The binder covered one face of a helix near the N terminus of UPF0102 protein EV647_7403, from Actinomycetes, along with neighbouring strand residues and a loop near the C terminus.

Target sequence: MRTRNTVGRYGEDLAARYLSTHGFAVLERNWRCEFGEIDIVAREGDTLVVCEVKTRRGLNYGSPLESITYRKLATLRRLAGRWLQTHQLRPAEIRIDVISVLFDHNTPPTVDHVRGAI

Starting minibinder, 78 residues: MKERKKEFEYDGERYAVILREDGTATLHNLNTDKKMELPIPASFLFPNRPFDIDDEEAMAKALDTLKELLKELLEDER

The target helix presented T6, V7, R9, Y10, D13, L14 and R17. Beside it lay R57 and F103, on strands, and the loop from D104 to P109. The binder met this surface with its fourth strand, the following loop and its helix. All structures and binding effects here are model predictions, and experiments might show otherwise. Each variant was made from, and compared with, the best design so far.

The takeaway for E37K with L69F was that predicted binding deteriorated. Binder E37, on the fourth strand, had only grazed target P108, whereas L69, on the helix, had nestled against target T6, V7 and Y10. The variant could not be placed reliably. A phenyl ring may have crowded the leucine's space, though the charge reversal could also have contributed.

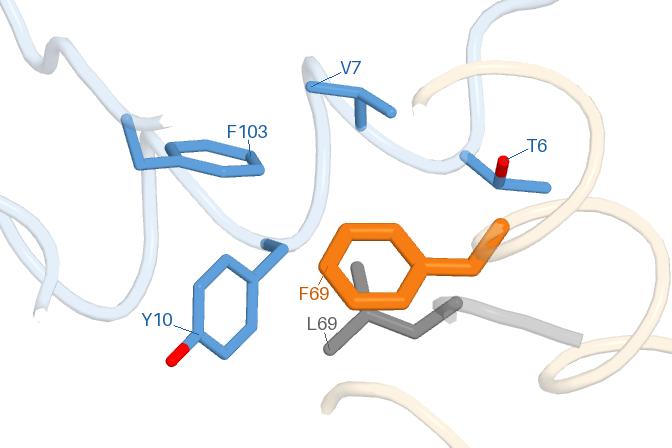
L69F beside target T6, V7, Y10 and F103, with the old side chain gray, the new one orange and target residues blue. Here and below, any dashes link polar atoms that lie close in one sampled model; the text follows the consensus of the predictions, so the two can differ.

Under E68Q and E72R, both on the binder helix, the modelled interface became far weaker. E68 had only brushed target T6, but E72 had hydrogen-bonded to that threonine and to the backbone of target T6 and V7. A carboxylate suits the exposed amides at the start of a helix, and arginine probably could not take over that role.

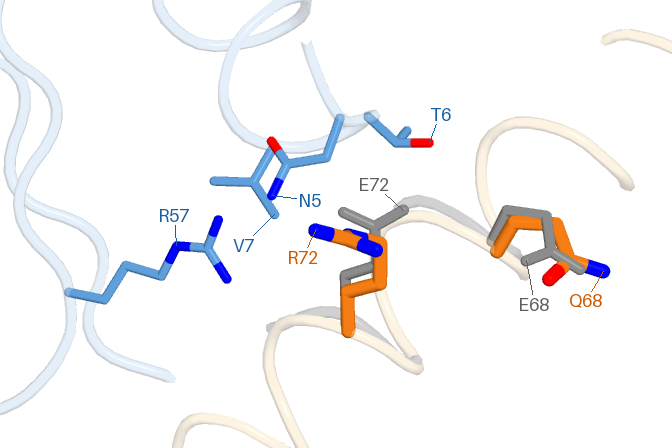
E72R and E68Q, overlaid on the earlier pose, with target N5, T6, V7 and R57.

Variant P41D/P50G behaved in the predictions as a severely compromised binder. Both prolines were loop residues, but only P41 had held steady contacts, against target Y10, D13, L14 and R17. No dependable pose emerged; plausibly, aspartate removed a nonpolar contact and brought a like charge near target D13.

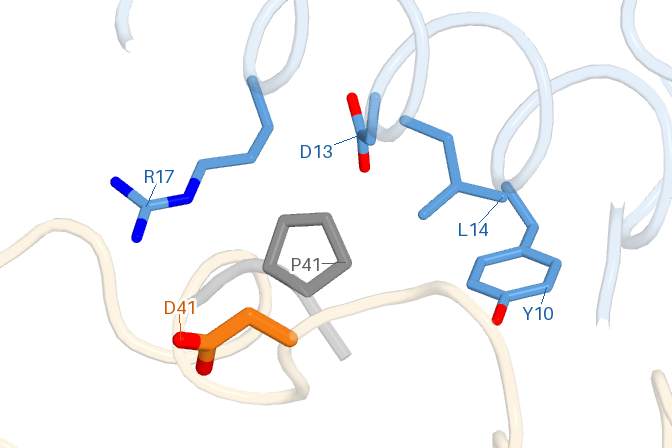
P41D, overlaid on the earlier pose, with target Y10, D13, L14 and R17.

With F44E and T65K in place, predicted binding fell sharply. Binder loop residue F44 had lain across target T6, R9, Y10 and D13, with backbone hydrogen bonds to R9 and D13, while helix residue T65 had skimmed target T6 and R9. Losing the aromatic ring seemed the likelier cause, although a lysine near target R9 could have added repulsion.

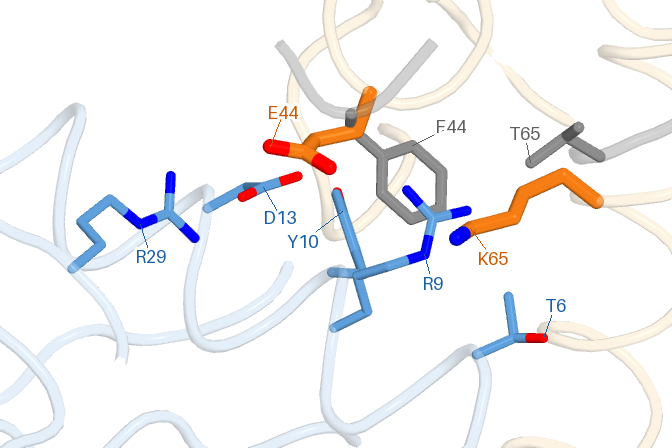
F44E and T65K, overlaid on the earlier pose, with target T6, R9, Y10 and D13.

The F44E/E77N variant was predicted to associate with the target far less readily than the best design so far. Besides removing the same ring, it shortened binder helix residue E77, which had rested on target H105 and hydrogen-bonded to it. Glutamate again looked a poor replacement for phenylalanine, but it was never tested alone.

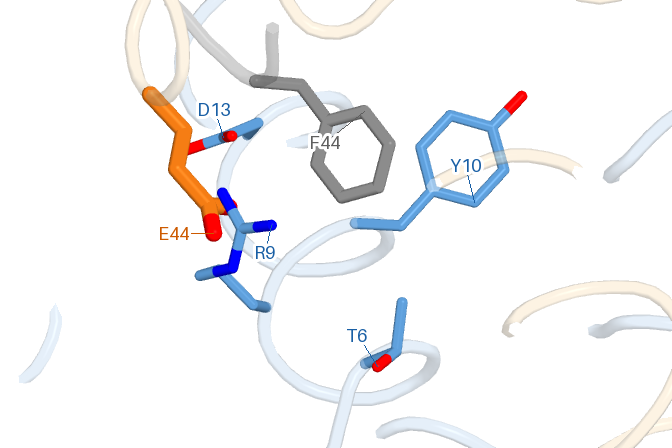
F44E, overlaid on the earlier pose, with target T6, R9, Y10 and D13.

For R49P with K71I, the upshot was that computed binding deteriorated. Neither R49 in the binder loop nor K71 on its helix had touched the target consistently, and the variant's placement was uncertain. The contacts did not explain this result.

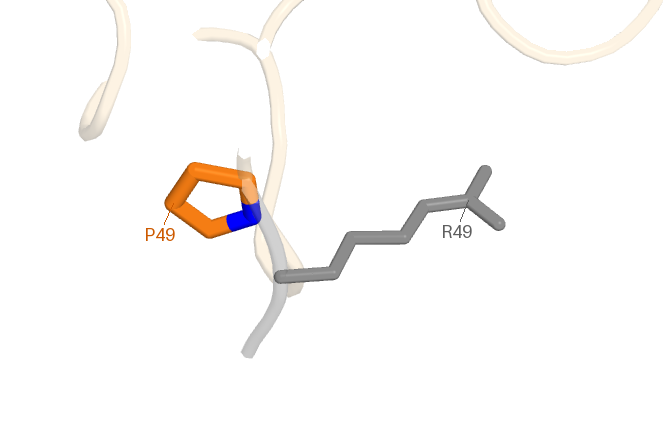
R49P, with no target residue near enough to draw.

Under V17I and P41D, the predicted interface became much weaker. V17, on the binder's second strand, had no lasting target contact, and isoleucine was a conservative replacement. Suspicion therefore fell again on exchanging a compact proline ring for a charge beside target Y10 and L14.

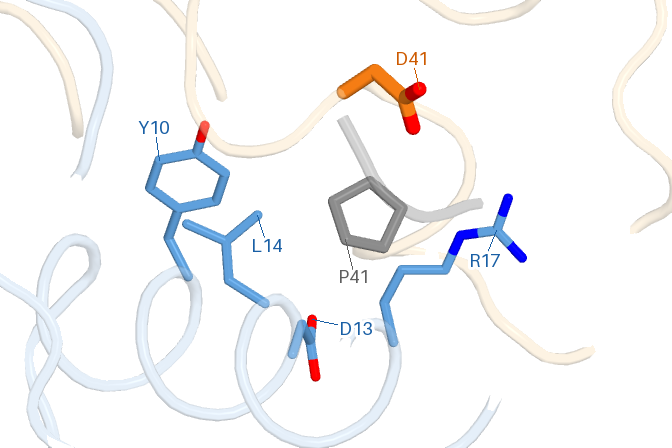
P41D, superposed on the earlier pose, with target Y10, D13, L14 and R17.

Variant F44N/E72S was modelled as a badly compromised binder, with no settled position on the target. It altered both the loop's and the helix's hold on the target helix. Asparagine lacked the broad face that had covered target R9 and Y10, and serine was probably too short to reach the backbone of target T6 and V7.

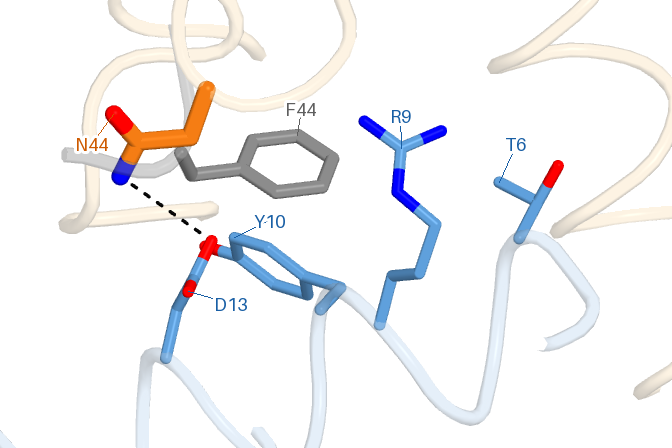
F44N with target T6, R9, Y10 and D13.

With E72M and E77L in the binder helix, computed binding fell steeply. Both glutamates had made hydrogen bonds, E72 to target T6 and V7, and E77 to target H105. The replacements offered similar bulk without carboxylates, suggesting that packing alone was insufficient at one or both sites.

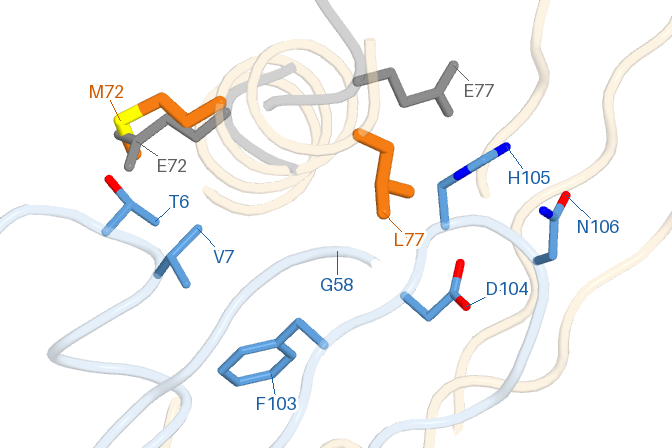
E72M and E77L, overlaid on the earlier pose, with target T6, V7, F103 and H105.

The L38Q/E72S variant was expected to associate far less readily than the best design so far. Binder L38, on the fourth strand, had leaned on target P109. Glutamine made that side chain polar, while serine again removed the carboxylate facing target T6 and V7. Either substitution could have done the damage.

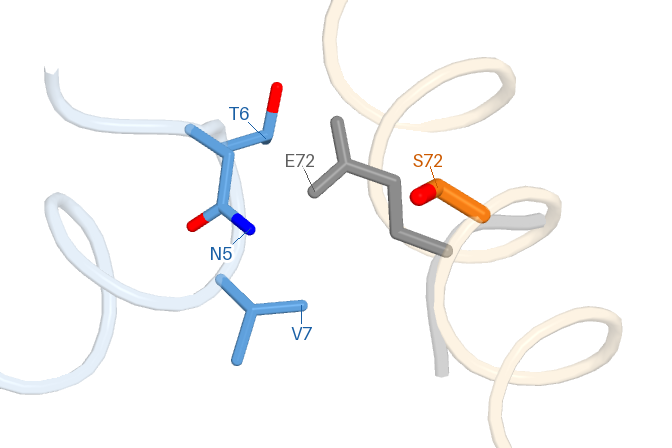
E72S, overlaid on the earlier pose, with target N5, T6 and V7.

The takeaway for E37D with L74K was that predicted binding held steady. On the binder strand, D37 skimmed target P109 as well as P108, and helix position 74, previously without steady contact, now reached target H105. Binder M36 gained contact with target P109, and L38 and P39 with target Y10. However, binder I40 lost its packing against that tyrosine, and P41 against target D13 and L14. Gains and losses apparently cancelled, and the starting design remained the best so far.

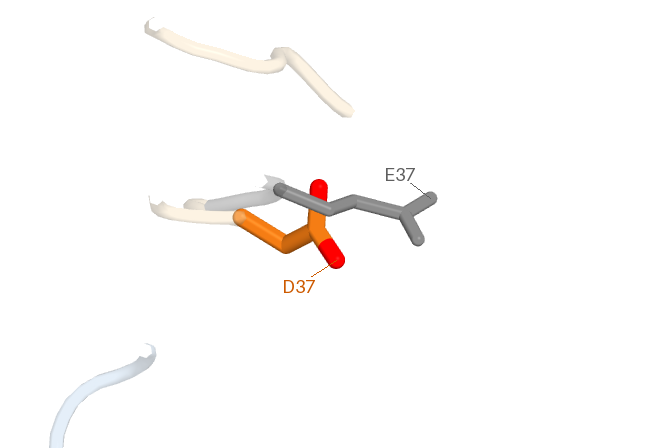
E37D, with no target residue near enough to draw.

Under F44D and L69W, the computed interface became far weaker. The original loop and helix residues had both pressed against target T6 and Y10. No trustworthy arrangement was found, but aspartate may have left that shared patch underpacked, while tryptophan may have overfilled it.

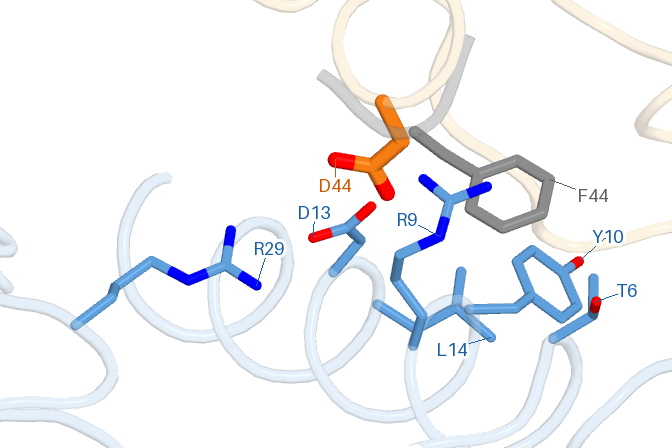
F44D, overlaid on the earlier pose, with target T6, R9, Y10 and D13.

Variant E37L/E77R behaved as a greatly compromised binder in the predictions. Strand residue E37 had been marginal to the interface, whereas helix residue E77 had hydrogen-bonded to target H105. Arginine's side chain could not accept such a bond, making it the more natural suspect, though the two effects were not separated.

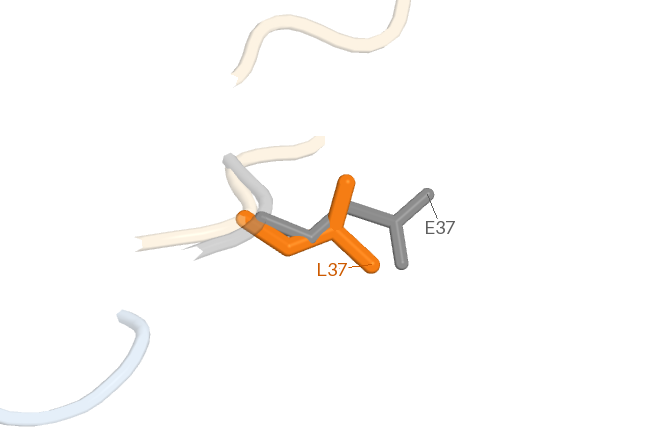
E37L, overlaid on the earlier pose, with no target residue near enough to draw.

With F44Y and L69Y in place, modelled binding fell a long way. Binder position 44 stayed aromatic, yet the complex lost its well-defined arrangement. Both substitutions added bulk and a hydroxyl where nonpolar side chains had met target T6 and Y10, so that patch may have had little room for either.

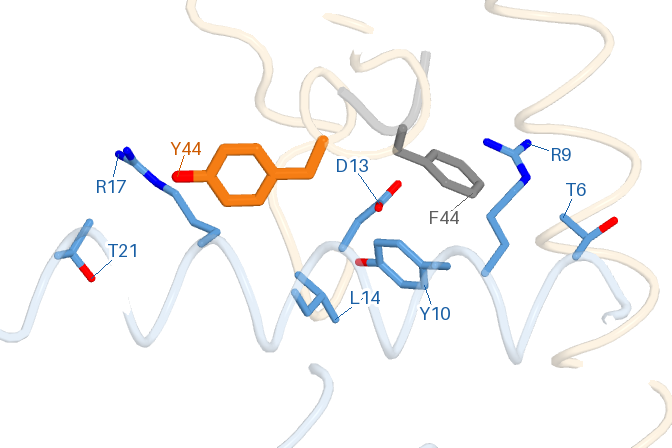
F44Y, overlaid on the earlier pose, with target T6, R9, Y10, D13 and R17.

The M36N/L38M variant was predicted to associate far more readily than the best design so far. On the binder's fourth strand, M36 had simply rested on target T107. Asparagine hydrogen-bonded to the backbone of target D104, H105 and T107 and lay along H105 through P108, its amide well suited to a loop's exposed peptide groups. Binder M38 kept leucine's contact with target P109 and also reached Y10 and F103, presumably helped by its longer, flexible chain.

Nearby, binder L73 gained contact with target D104 and H105, and L74 with that same histidine, although binder I40 eased off target Y10. Neither substitution could be credited alone, and both were carried forward.

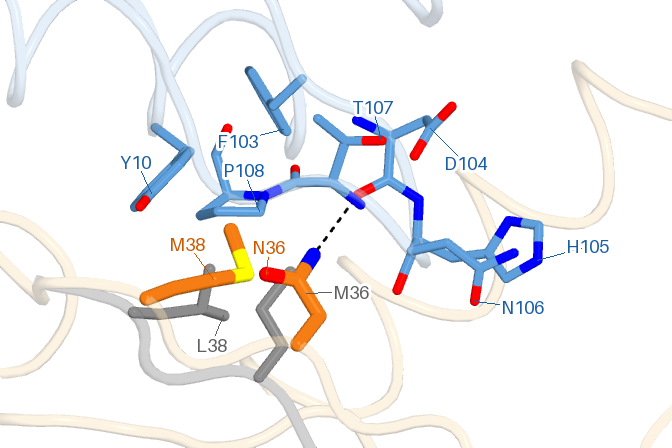
M36N and L38M with target Y10 and F103 through P108.

For K34E with E37Q, both on the fourth strand, the upshot was that predicted binding deteriorated greatly. Binder K34 had lain against target N106, and glutamate made no lasting contact; position 37 still just grazed target P108. Binder I40 regained target Y10, but binder N36 lost its packing against target H105 and its bonds to the D104 and H105 backbone. The pair seemed to loosen the grip on the target loop, and was not kept.

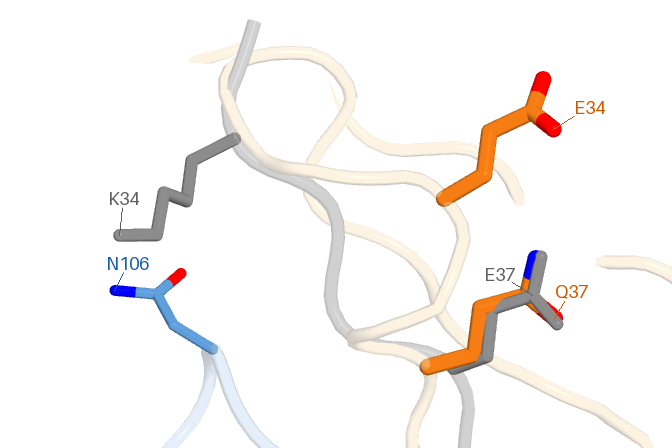
E37Q and K34E with target N106.

Under E37I and I40V, the modelled interface became stronger. Before and after, binder strand position 37 only brushed target P108, and loop position 40 only brushed target Y10 and R17. The new contact was elsewhere, between binder L69 and target F103. A small resettling of the binder was possible, but the local contacts did not explain the gain. Both substitutions were carried forward.

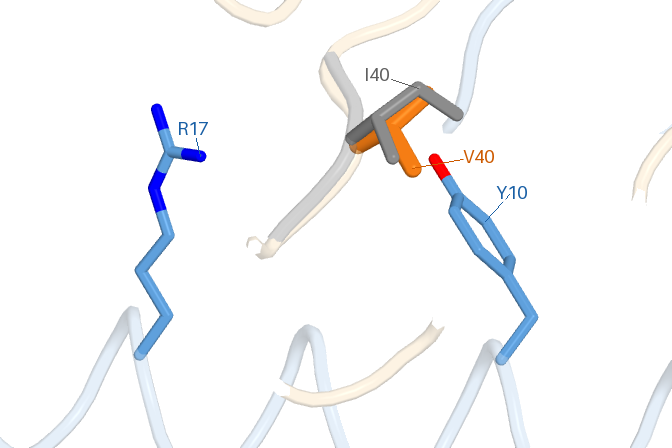
I40V with target Y10 and R17.

Variant E72P/D76E was computed to be a severely compromised binder, with no reliable pose. Binder E72 had lain against target N5, T6 and V7, hydrogen-bonding to the latter two, and D76 had formed a salt bridge with target R57. Proline could not supply those hydrogen bonds and may have distorted the binder helix. Glutamate at 76 kept the charge but altered its reach.

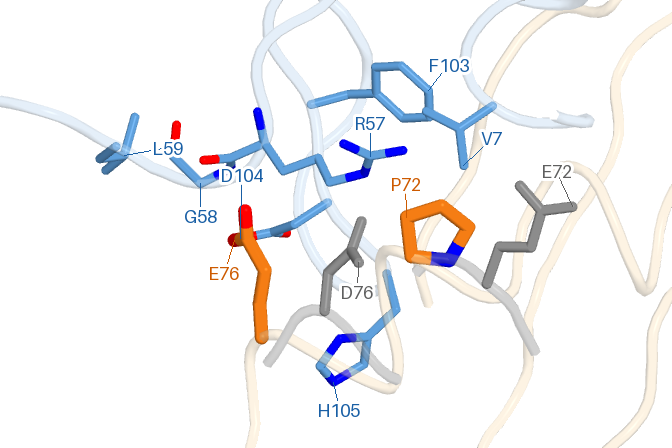
E72P and D76E, overlaid on the earlier pose, with target V7, R57, F103 and H105.

With L70I and E72S in the binder helix, predicted binding fell sharply. L70 had only skimmed target H105, so losing the glutamate's bonds to target T6 and V7 was the simpler explanation. A beta-branched isoleucine could also have unsettled the binder helix.

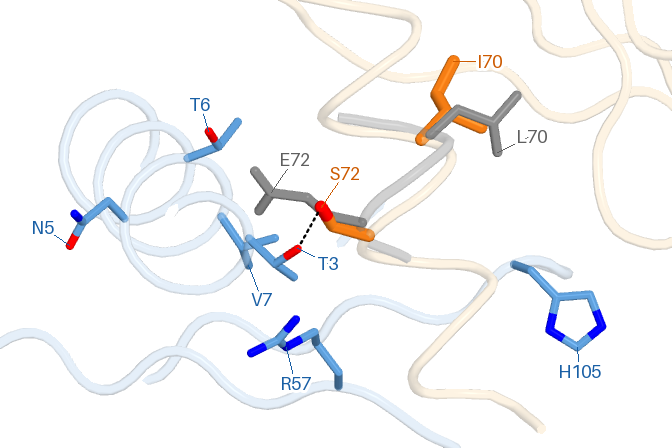
E72S and L70I with target N5, T6, V7, R57 and H105.

The best design overall carried M36N, E37I, L38M and I40V. It was predicted to bind far better than the starting design, with a confidently modelled interface.

Final sequence: MKERKKEFEYDGERYAVILREDGTATLHNLNTDKKNIMPVPASFLFPNRPFDIDDEEAMAKALDTLKELLKELLEDER

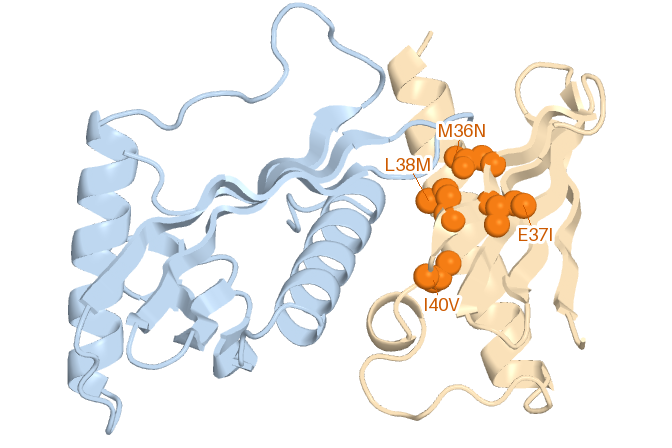
The whole final complex, with the target pale blue, the binder pale orange and side chains that differ from the start as orange spheres.

Along the target helix, the predictions favored closely fitted nonpolar side chains: binder P41, F44 and L69 around target Y10, with L73 against target V7 and F103. They favored acidic residues on the binder helix, with E72 at the backbone of target T6 and V7, D76 opposite target R57 and E77 at target H105. At the target loop, they preferred a small backbone-binding amide at binder position 36 together with a flexible hydrophobic residue at 38, with K34 retained. Binder I37 and V40 were favored as a pair despite little direct contact.

Because substitutions came in pairs, the warnings for individual binder positions remained inferences. The predictions disfavored every variant that replaced E72 or F44, and also those with aspartate at 41, an aromatic ring at 69, glutamate at 34 or no carboxylate at 77.